Client: The target is 8-oxo-dGTP diphosphatase from Candidatus Komeilibacteria: MIEHETAQIGQKALILRNGKCLVLEGAAQPGTWDLPGGRINQGENPETALHRELQEELGIKKCTVGETFFYDLWYRPNKTTICLVASFVDIDREDFLMSHEHLQYAWITKEELKNYEFFTPIMSTMIQRAFEYHESKNNGN

The starting minibinder is: SAIDAEKVKQEGDLVIITTENGNKPLYRLSDFKKLLGNLRLRRRKEDGTIKNYKLVYDKDKIVLVEE

Co-folded model of the target and the binder:
């Protein structure tokens, strides 16, 4: 009998400005990086959930959630599978008010991406593809 | 993460940290206190030695205590 996949939804914000992507260092695992975002609470609208996470993590009051760009399944040993869903997000400020969940933020270039370890390589892949997409659009393609 | 102790500033109930990348994350003091165990503060002395510091909050001020 074939059983269907189940997963929790983890939303991630691809925030690209001036050729750089915003990433956050996790406080619980120093040296390991993440994208802004998080899981959707039960019954919560996805866009509302992403706004809530950005306000909690970065103090962002205004943002525009754009198109969903990338998703993949993060299979974790002995843990619930997470469907990571990444959307482009435009923000209005860069003077972030951080939560205790993160040690710092960084604006990284595509070339610097290889210097960062993420909680899953899926995040590195989605960031790489986001850079390639933006480079194509910015070069008039 | 190791941060130069001179790069930590308090302005009212906000704490500003200047990272190695030049970014300036802000924290509320209450959130910053939760992070103290994960932050390493250091200061390079004029003779080139590096001293590590523990950051503590005393009477509305951030106080550096040498470890």

Consultant: Every structure and every effect on binding here is a computed prediction, not a measurement.

Client: How do you rate L26F+Y27V+R28N+D31P as a change to the binder?

Consultant: Harmful, most likely, with no reliable bound structure predicted. In the starting design, L26 pairs its backbone with the target's F96 and M98, Y27 rests against target M98 and S99, R28 against target L97, and D31 hydrogen-bonds to target H100. Proline could also distort the helix, but no replacement can be singled out. The start remains the best design so far.

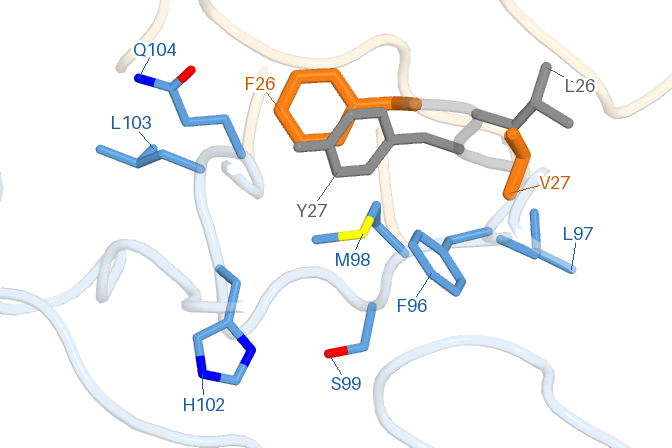
Binder Y27V and L26F overlaid on the earlier pose near target F96 to S99, with old side chains gray, new ones orange and target residues blue. Only one of the repeated predictions is pictured each time, with dashes for its possible hydrogen bonds; the discussion ignores those that don't recur across predictions.

Client: Does N21L improve the fit to the target?

Consultant: No, predicted binding is about unchanged, so it is not kept. In a binder loop, N21 only grazes the target's A106. Leucine brushes more neighbors, and binder T19 gains a hydrogen bond to target Q104, without evident benefit.

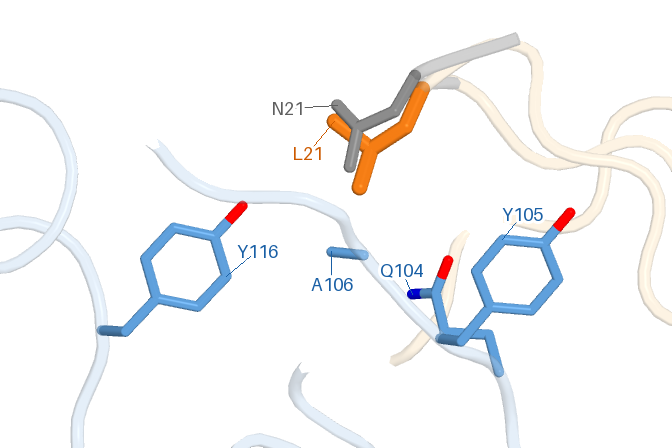
Binder N21L beside target Q104, Y105, A106 and Y116.

Client: Were the binder to carry P25D, how would it fare?

Consultant: Likely worse than the best design so far. P25, in the binder's third strand, sits against the target's M98 and Y105, while the variant has no dependable placement. A negative charge may be costly beside these largely nonpolar side chains.

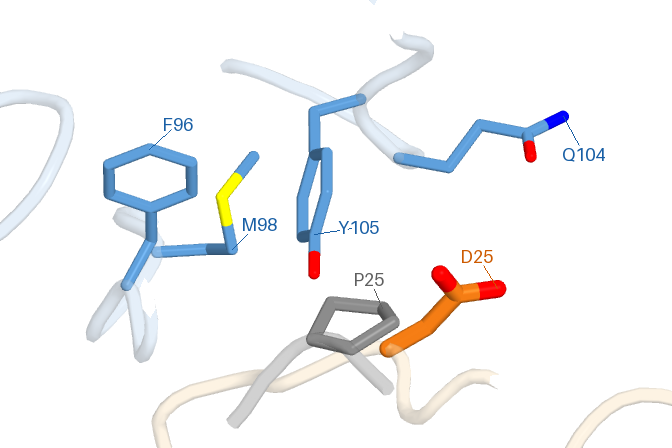
Binder P25D overlaid on the earlier pose near target M98 and Y105.

Client: If N21D were made, would binding suffer?

Consultant: No, it is expected to hold steady, and N21 stays. Aspartate makes no lasting target contact, and binder N23 loses its hydrogen bond to the backbone of target Y105. With leucine also neutral, position 21 seems peripheral.

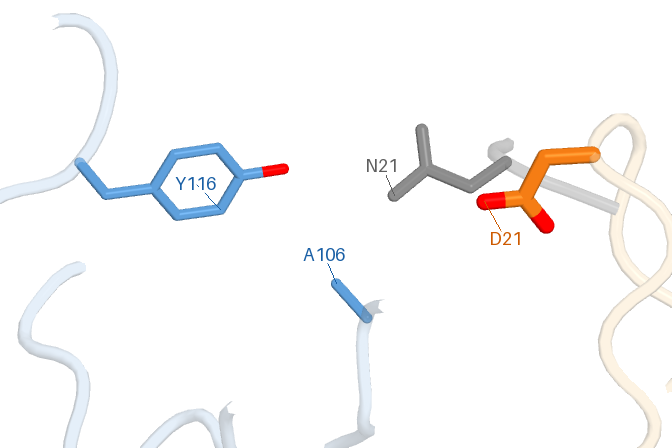
Binder N21D near target A106 and Y116.

Client: What is your assessment of K24I?

Consultant: Probably harmful. K24, in the third strand, only skims the target's Y105, yet with isoleucine the predicted docking becomes uncertain. So light a contact does not explain the loss.

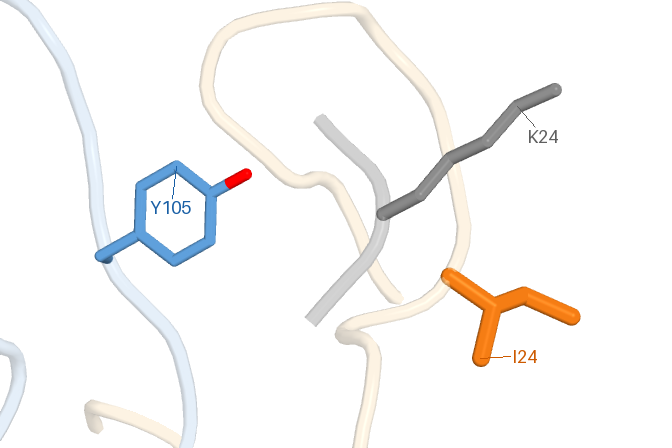
Binder K24I overlaid on the earlier pose beside target Y105.

Client: Does N21F+P25V+Y27F+K34P make the surfaces more complementary?

Consultant: No, predicted binding worsens, and no trustworthy complex emerges. Phenylalanine lacks the hydroxyl with which Y27 presumably hydrogen-bonds to the backbone of target H102 and L103. Proline replaces a lysine lying against target H100 and may disrupt the helix. Either could matter, as could the other replacements.

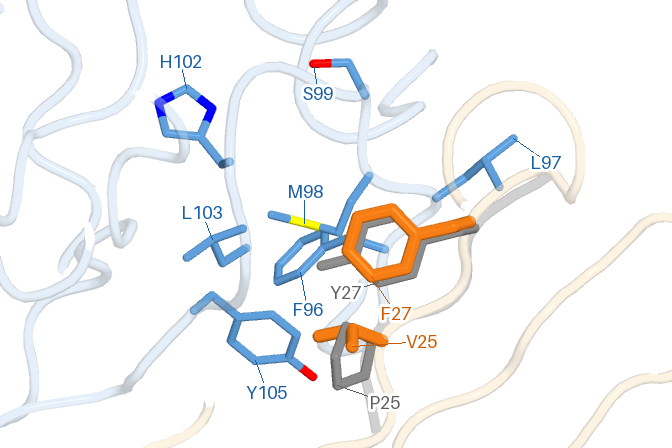
Binder Y27F and P25V near target M98, H102, L103 and Y105.

Client: How would S1E+L14F+T19S+N23D compare with the best design so far?

Consultant: Likely worse, with its position on the target unresolved. S1 hydrogen-bonds to the target's E25, so glutamate there could bring like charges together. Aspartate cannot donate N23's hydrogen bond to the backbone of target Y105, and serine offers target Q104 less surface than T19. The individual effects remain unknown.

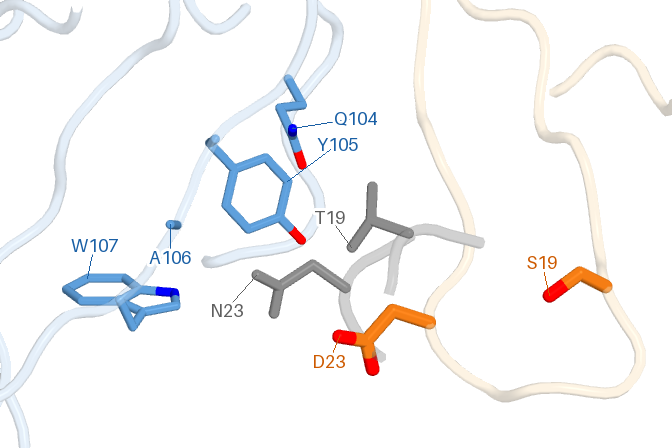
Binder N23D and T19S overlaid on the earlier pose near target Q104 to W107.

Client: Would Y27H cost any binding?

Consultant: Yes, binding is predicted to suffer, and no convincing bound arrangement remains. This isolates position 27. Histidine is aromatic and polar but shorter than tyrosine, so it may be unable to both cover the target's M98 and reach the backbone of target H102 and L103.

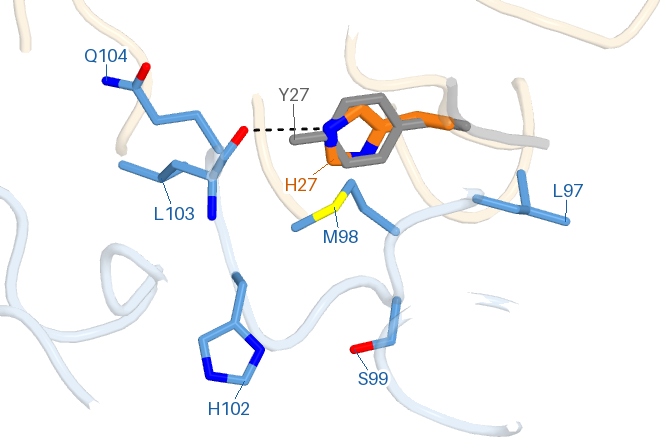
Binder Y27H among target M98, S99, H102 and L103.

Client: How do you rate L14M?

Consultant: Neutral, most likely, so it is not adopted. From the binder's second strand, leucine and methionine alike just brush the target's L97. Binder N38 picks up contact with target A27, to no apparent advantage.

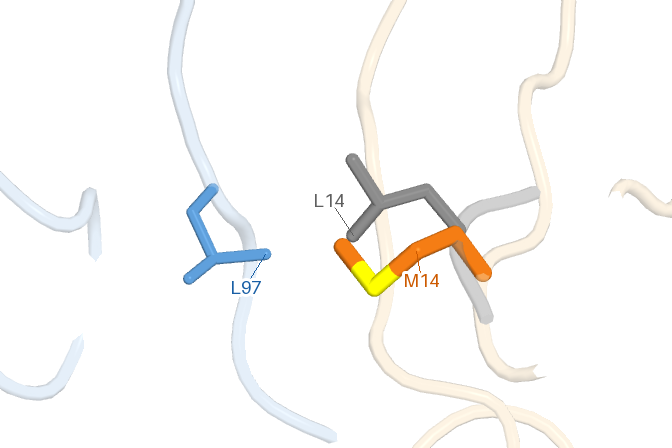
Binder L14M beside target L97.

Client: Does K24L improve the interface?

Consultant: No, modelled binding worsens and the placement is again unreliable. Both hydrophobic replacements at 24 fare poorly, which hints that lysine's charge or polarity matters. Its faint contact with target Y105 does not show why.

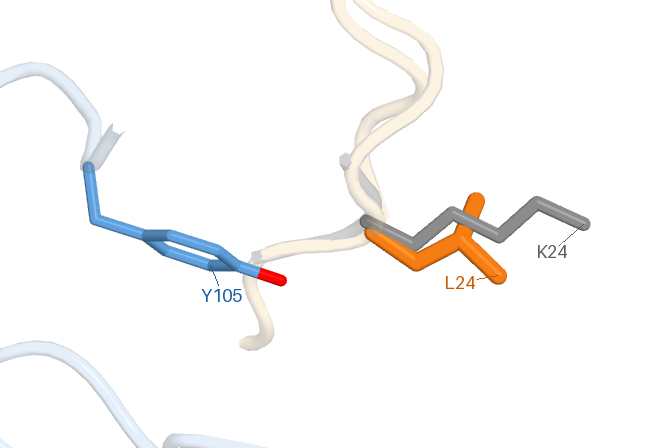
Binder K24L beside target Y105.

Client: How would the binder fare with L35I?

Consultant: Likely far better, and this becomes the best design so far. In the binder's first helix, L35 lies against the target's H100, while isoleucine meets both H100 and L103. Branching closer to the backbone seems to put nonpolar bulk where target L103 can use it. The gain comes despite binder N38 losing its hydrogen bond to the backbone of target A27.

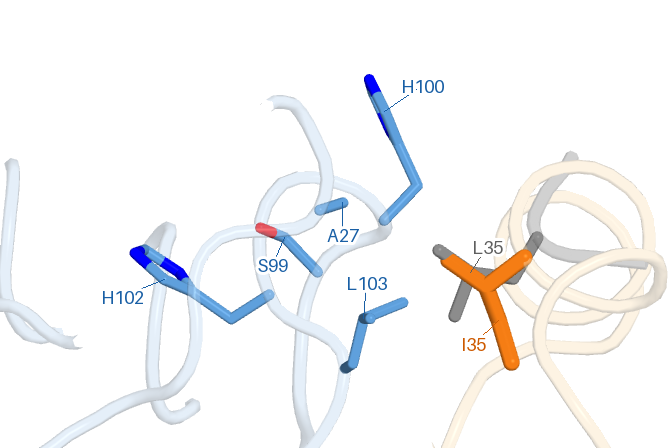
Binder L35I near target H100 and L103.

Client: With I35 carried forward, would binding suffer from A2T+L14K+Y27R+N38T?

Consultant: Yes, severely, by prediction, with no credible docking. A2 and N38 both now touch the target's L103, and A2 has a backbone hydrogen bond to target Q104. Those positions change just as Y27's ring gives way to a flexible, charged chain. Losing the tyrosine is a plausible cause, though not an isolated one.

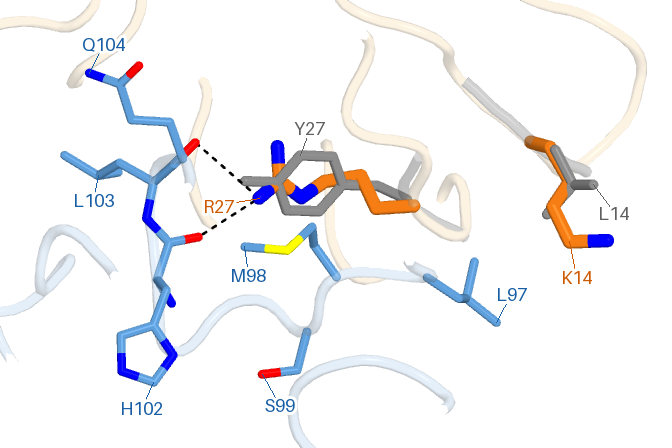
Binder Y27R and L14K near target L97, M98, H102 and L103.

Client: What is your verdict on N38V?

Consultant: Harmful, most likely. Valine keeps asparagine's contact with the target's L103 and adds one with target P30, so the contacts do not account for the decline. This helix position may prefer a polar side chain, or one unbranched near the backbone.

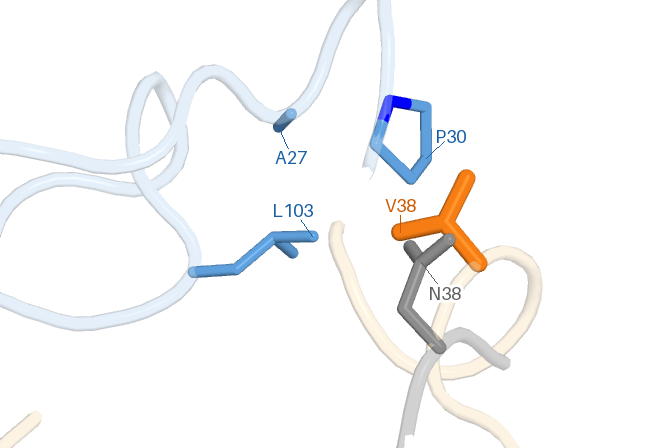
Binder N38V near target A27, P30 and L103.

Client: Does L26V+R28L+D31N+K34L give a better fit?

Consultant: No, predicted binding is far worse. V26 preserves the backbone pairing with the target's F96 and M98, and L34 still meets target H100. But L28 hardly reaches target L97, and N31 loses aspartate's contact with target S99 and its hydrogen bond to H100. Backbone pairing alone appears insufficient, though the blame cannot be divided.

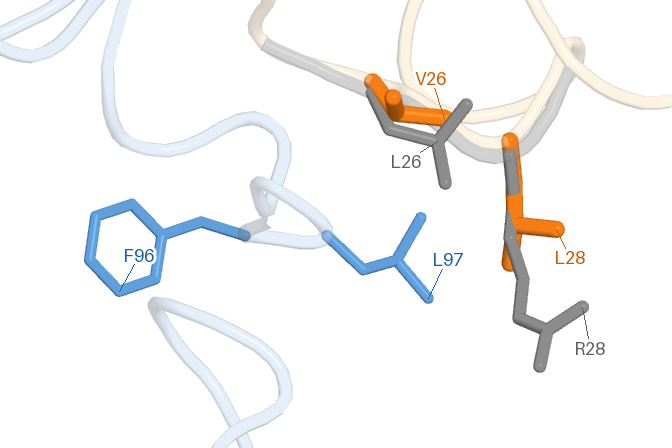
Binder L26V and R28L beside target F96 and L97.

Client: Where would A2I+N21Y+L26P+R28E stand against the best design so far?

Consultant: Likely far behind, with no well-defined complex. Proline lacks the backbone NH that L26 can use in pairing with the target's F96 and M98. Glutamate also shortens the side chain lying against target L97 and reverses its charge. Both are suspects, neither tested alone.

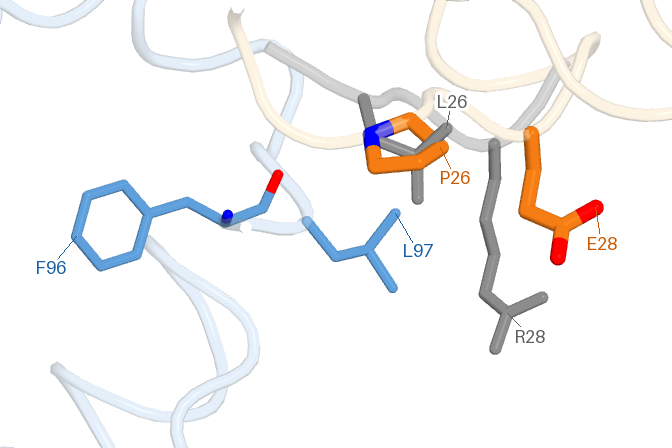
Binder L26P and R28E overlaid on the earlier pose beside target F96 and L97.

Client: If A2S+N23Y+L26R+Y27M were made, would binding weaken?

Consultant: Yes, a large loss is expected, and the binding arrangement is uncertain. Methionine cannot reproduce Y27's hydrogen bonds to the target backbone, and a bulky ring replaces N23 against target Y105. With so much changed, this says little about arginine at 26.

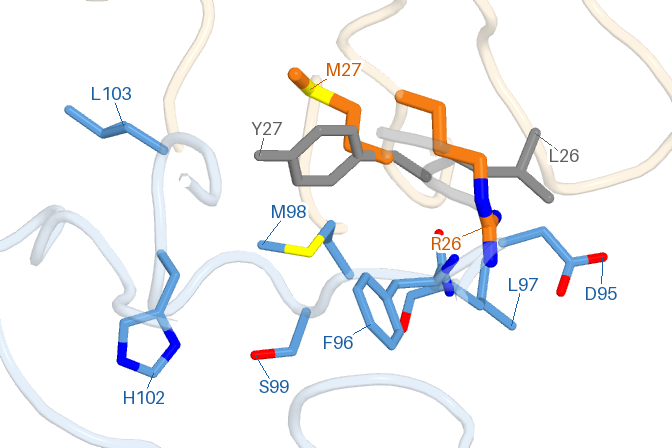
Binder Y27M and L26R overlaid on the earlier pose near target D95 to S99.

Client: How do you rate I3V+L14Y+Y27Q+D31L?

Consultant: Very harmful, most likely, without a dependable bound structure. Valine trims I3 where it meets the target's L103, glutamine removes Y27's ring, and leucine cannot make D31's hydrogen bond to target H100. Any of these might contribute.

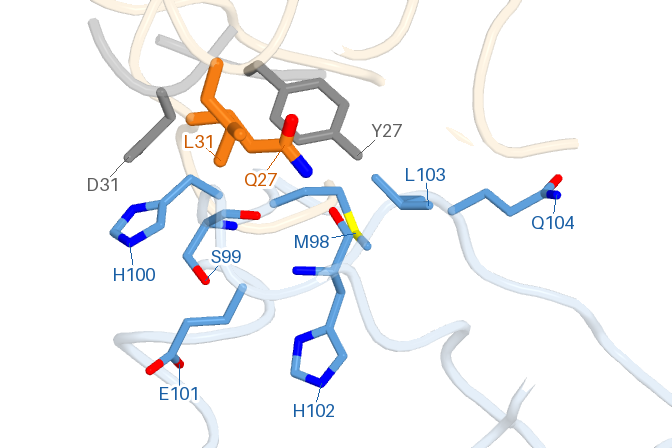
Binder Y27Q and D31L overlaid on the earlier pose near target M98, S99, H100 and L103.

Client: Does A2P+P25N+L26K+L36I improve complementarity?

Consultant: Yes, predicted binding improves greatly, making this the best design so far. K26 forms a salt bridge with the target's D95 and keeps the backbone pairing with M98, while giving up leucine's contacts with F96 and L97. N25 leaves target M98, lies against Q104 and Y105, and hydrogen-bonds to Y105's backbone as binder N23 loses that bond. Unlike the aspartate tried at 25, asparagine is neutral and can donate a hydrogen bond, which may explain the contrast.

P2 keeps only a light touch on target Q104, but binder S1 and I3 now engage that residue. I36, like the leucine before it, has no consistent target contact. No replacement can take the credit alone.

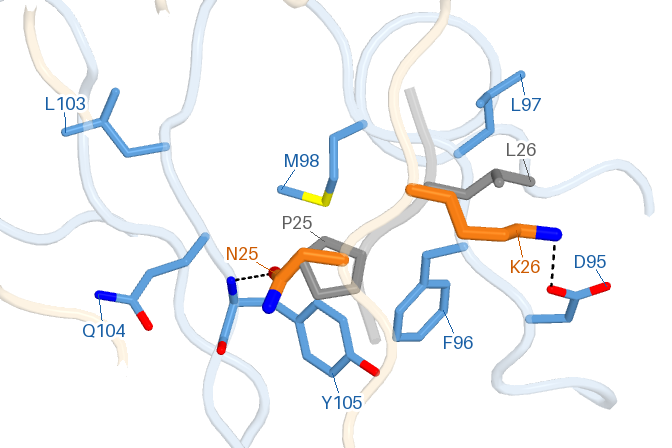
Binder L26K and P25N near target D95, M98, Q104 and Y105.

Client: Which design is best overall?

Consultant: The one carrying A2P+P25N+L26K+L35I+L36I, predicted to bind far better than the start, with a confidently modelled interface: SPIDAEKVKQEGDLVIITTENGNKNKYRLSDFKKIIGNLRLRRRKEDGTIKNYKLVYDKDKIVLVEE

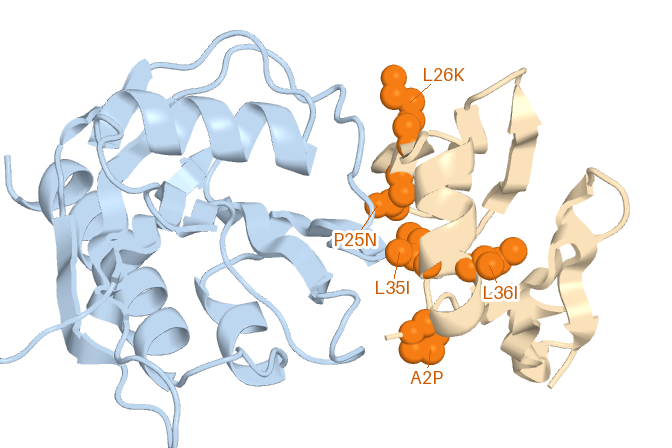
The final complex, with the target pale blue, the binder pale orange and side chains that differ from the start as orange spheres.

Client: What does this target want from a binder?

Consultant: The predictions favor a strand and helix that together engage the target from D95 to Y105. In the binder's strand, they favor tyrosine at 27, covering target M98 and bonding to L103's backbone, lysine at 24, and a long arginine at 28 against target L97. Asparagine at 25 for target Y105 and lysine at 26 for target D95 are supported as part of a combination.

In the helix, isoleucine at 35, against target H100 and L103, is the clearest single gain. The best design also retains D31 and K34 at target H100, and N38 near target A27 and L103. Binder position 21 tolerates leucine or aspartate, and 14 tolerates methionine, without benefit.

The predictions argue against isoleucine or leucine at 24, aspartate at 25, histidine at 27 and valine at 38. Other replacements of Y27, and prolines at 26, 31 or 34, also look risky, although they appear only in combinations.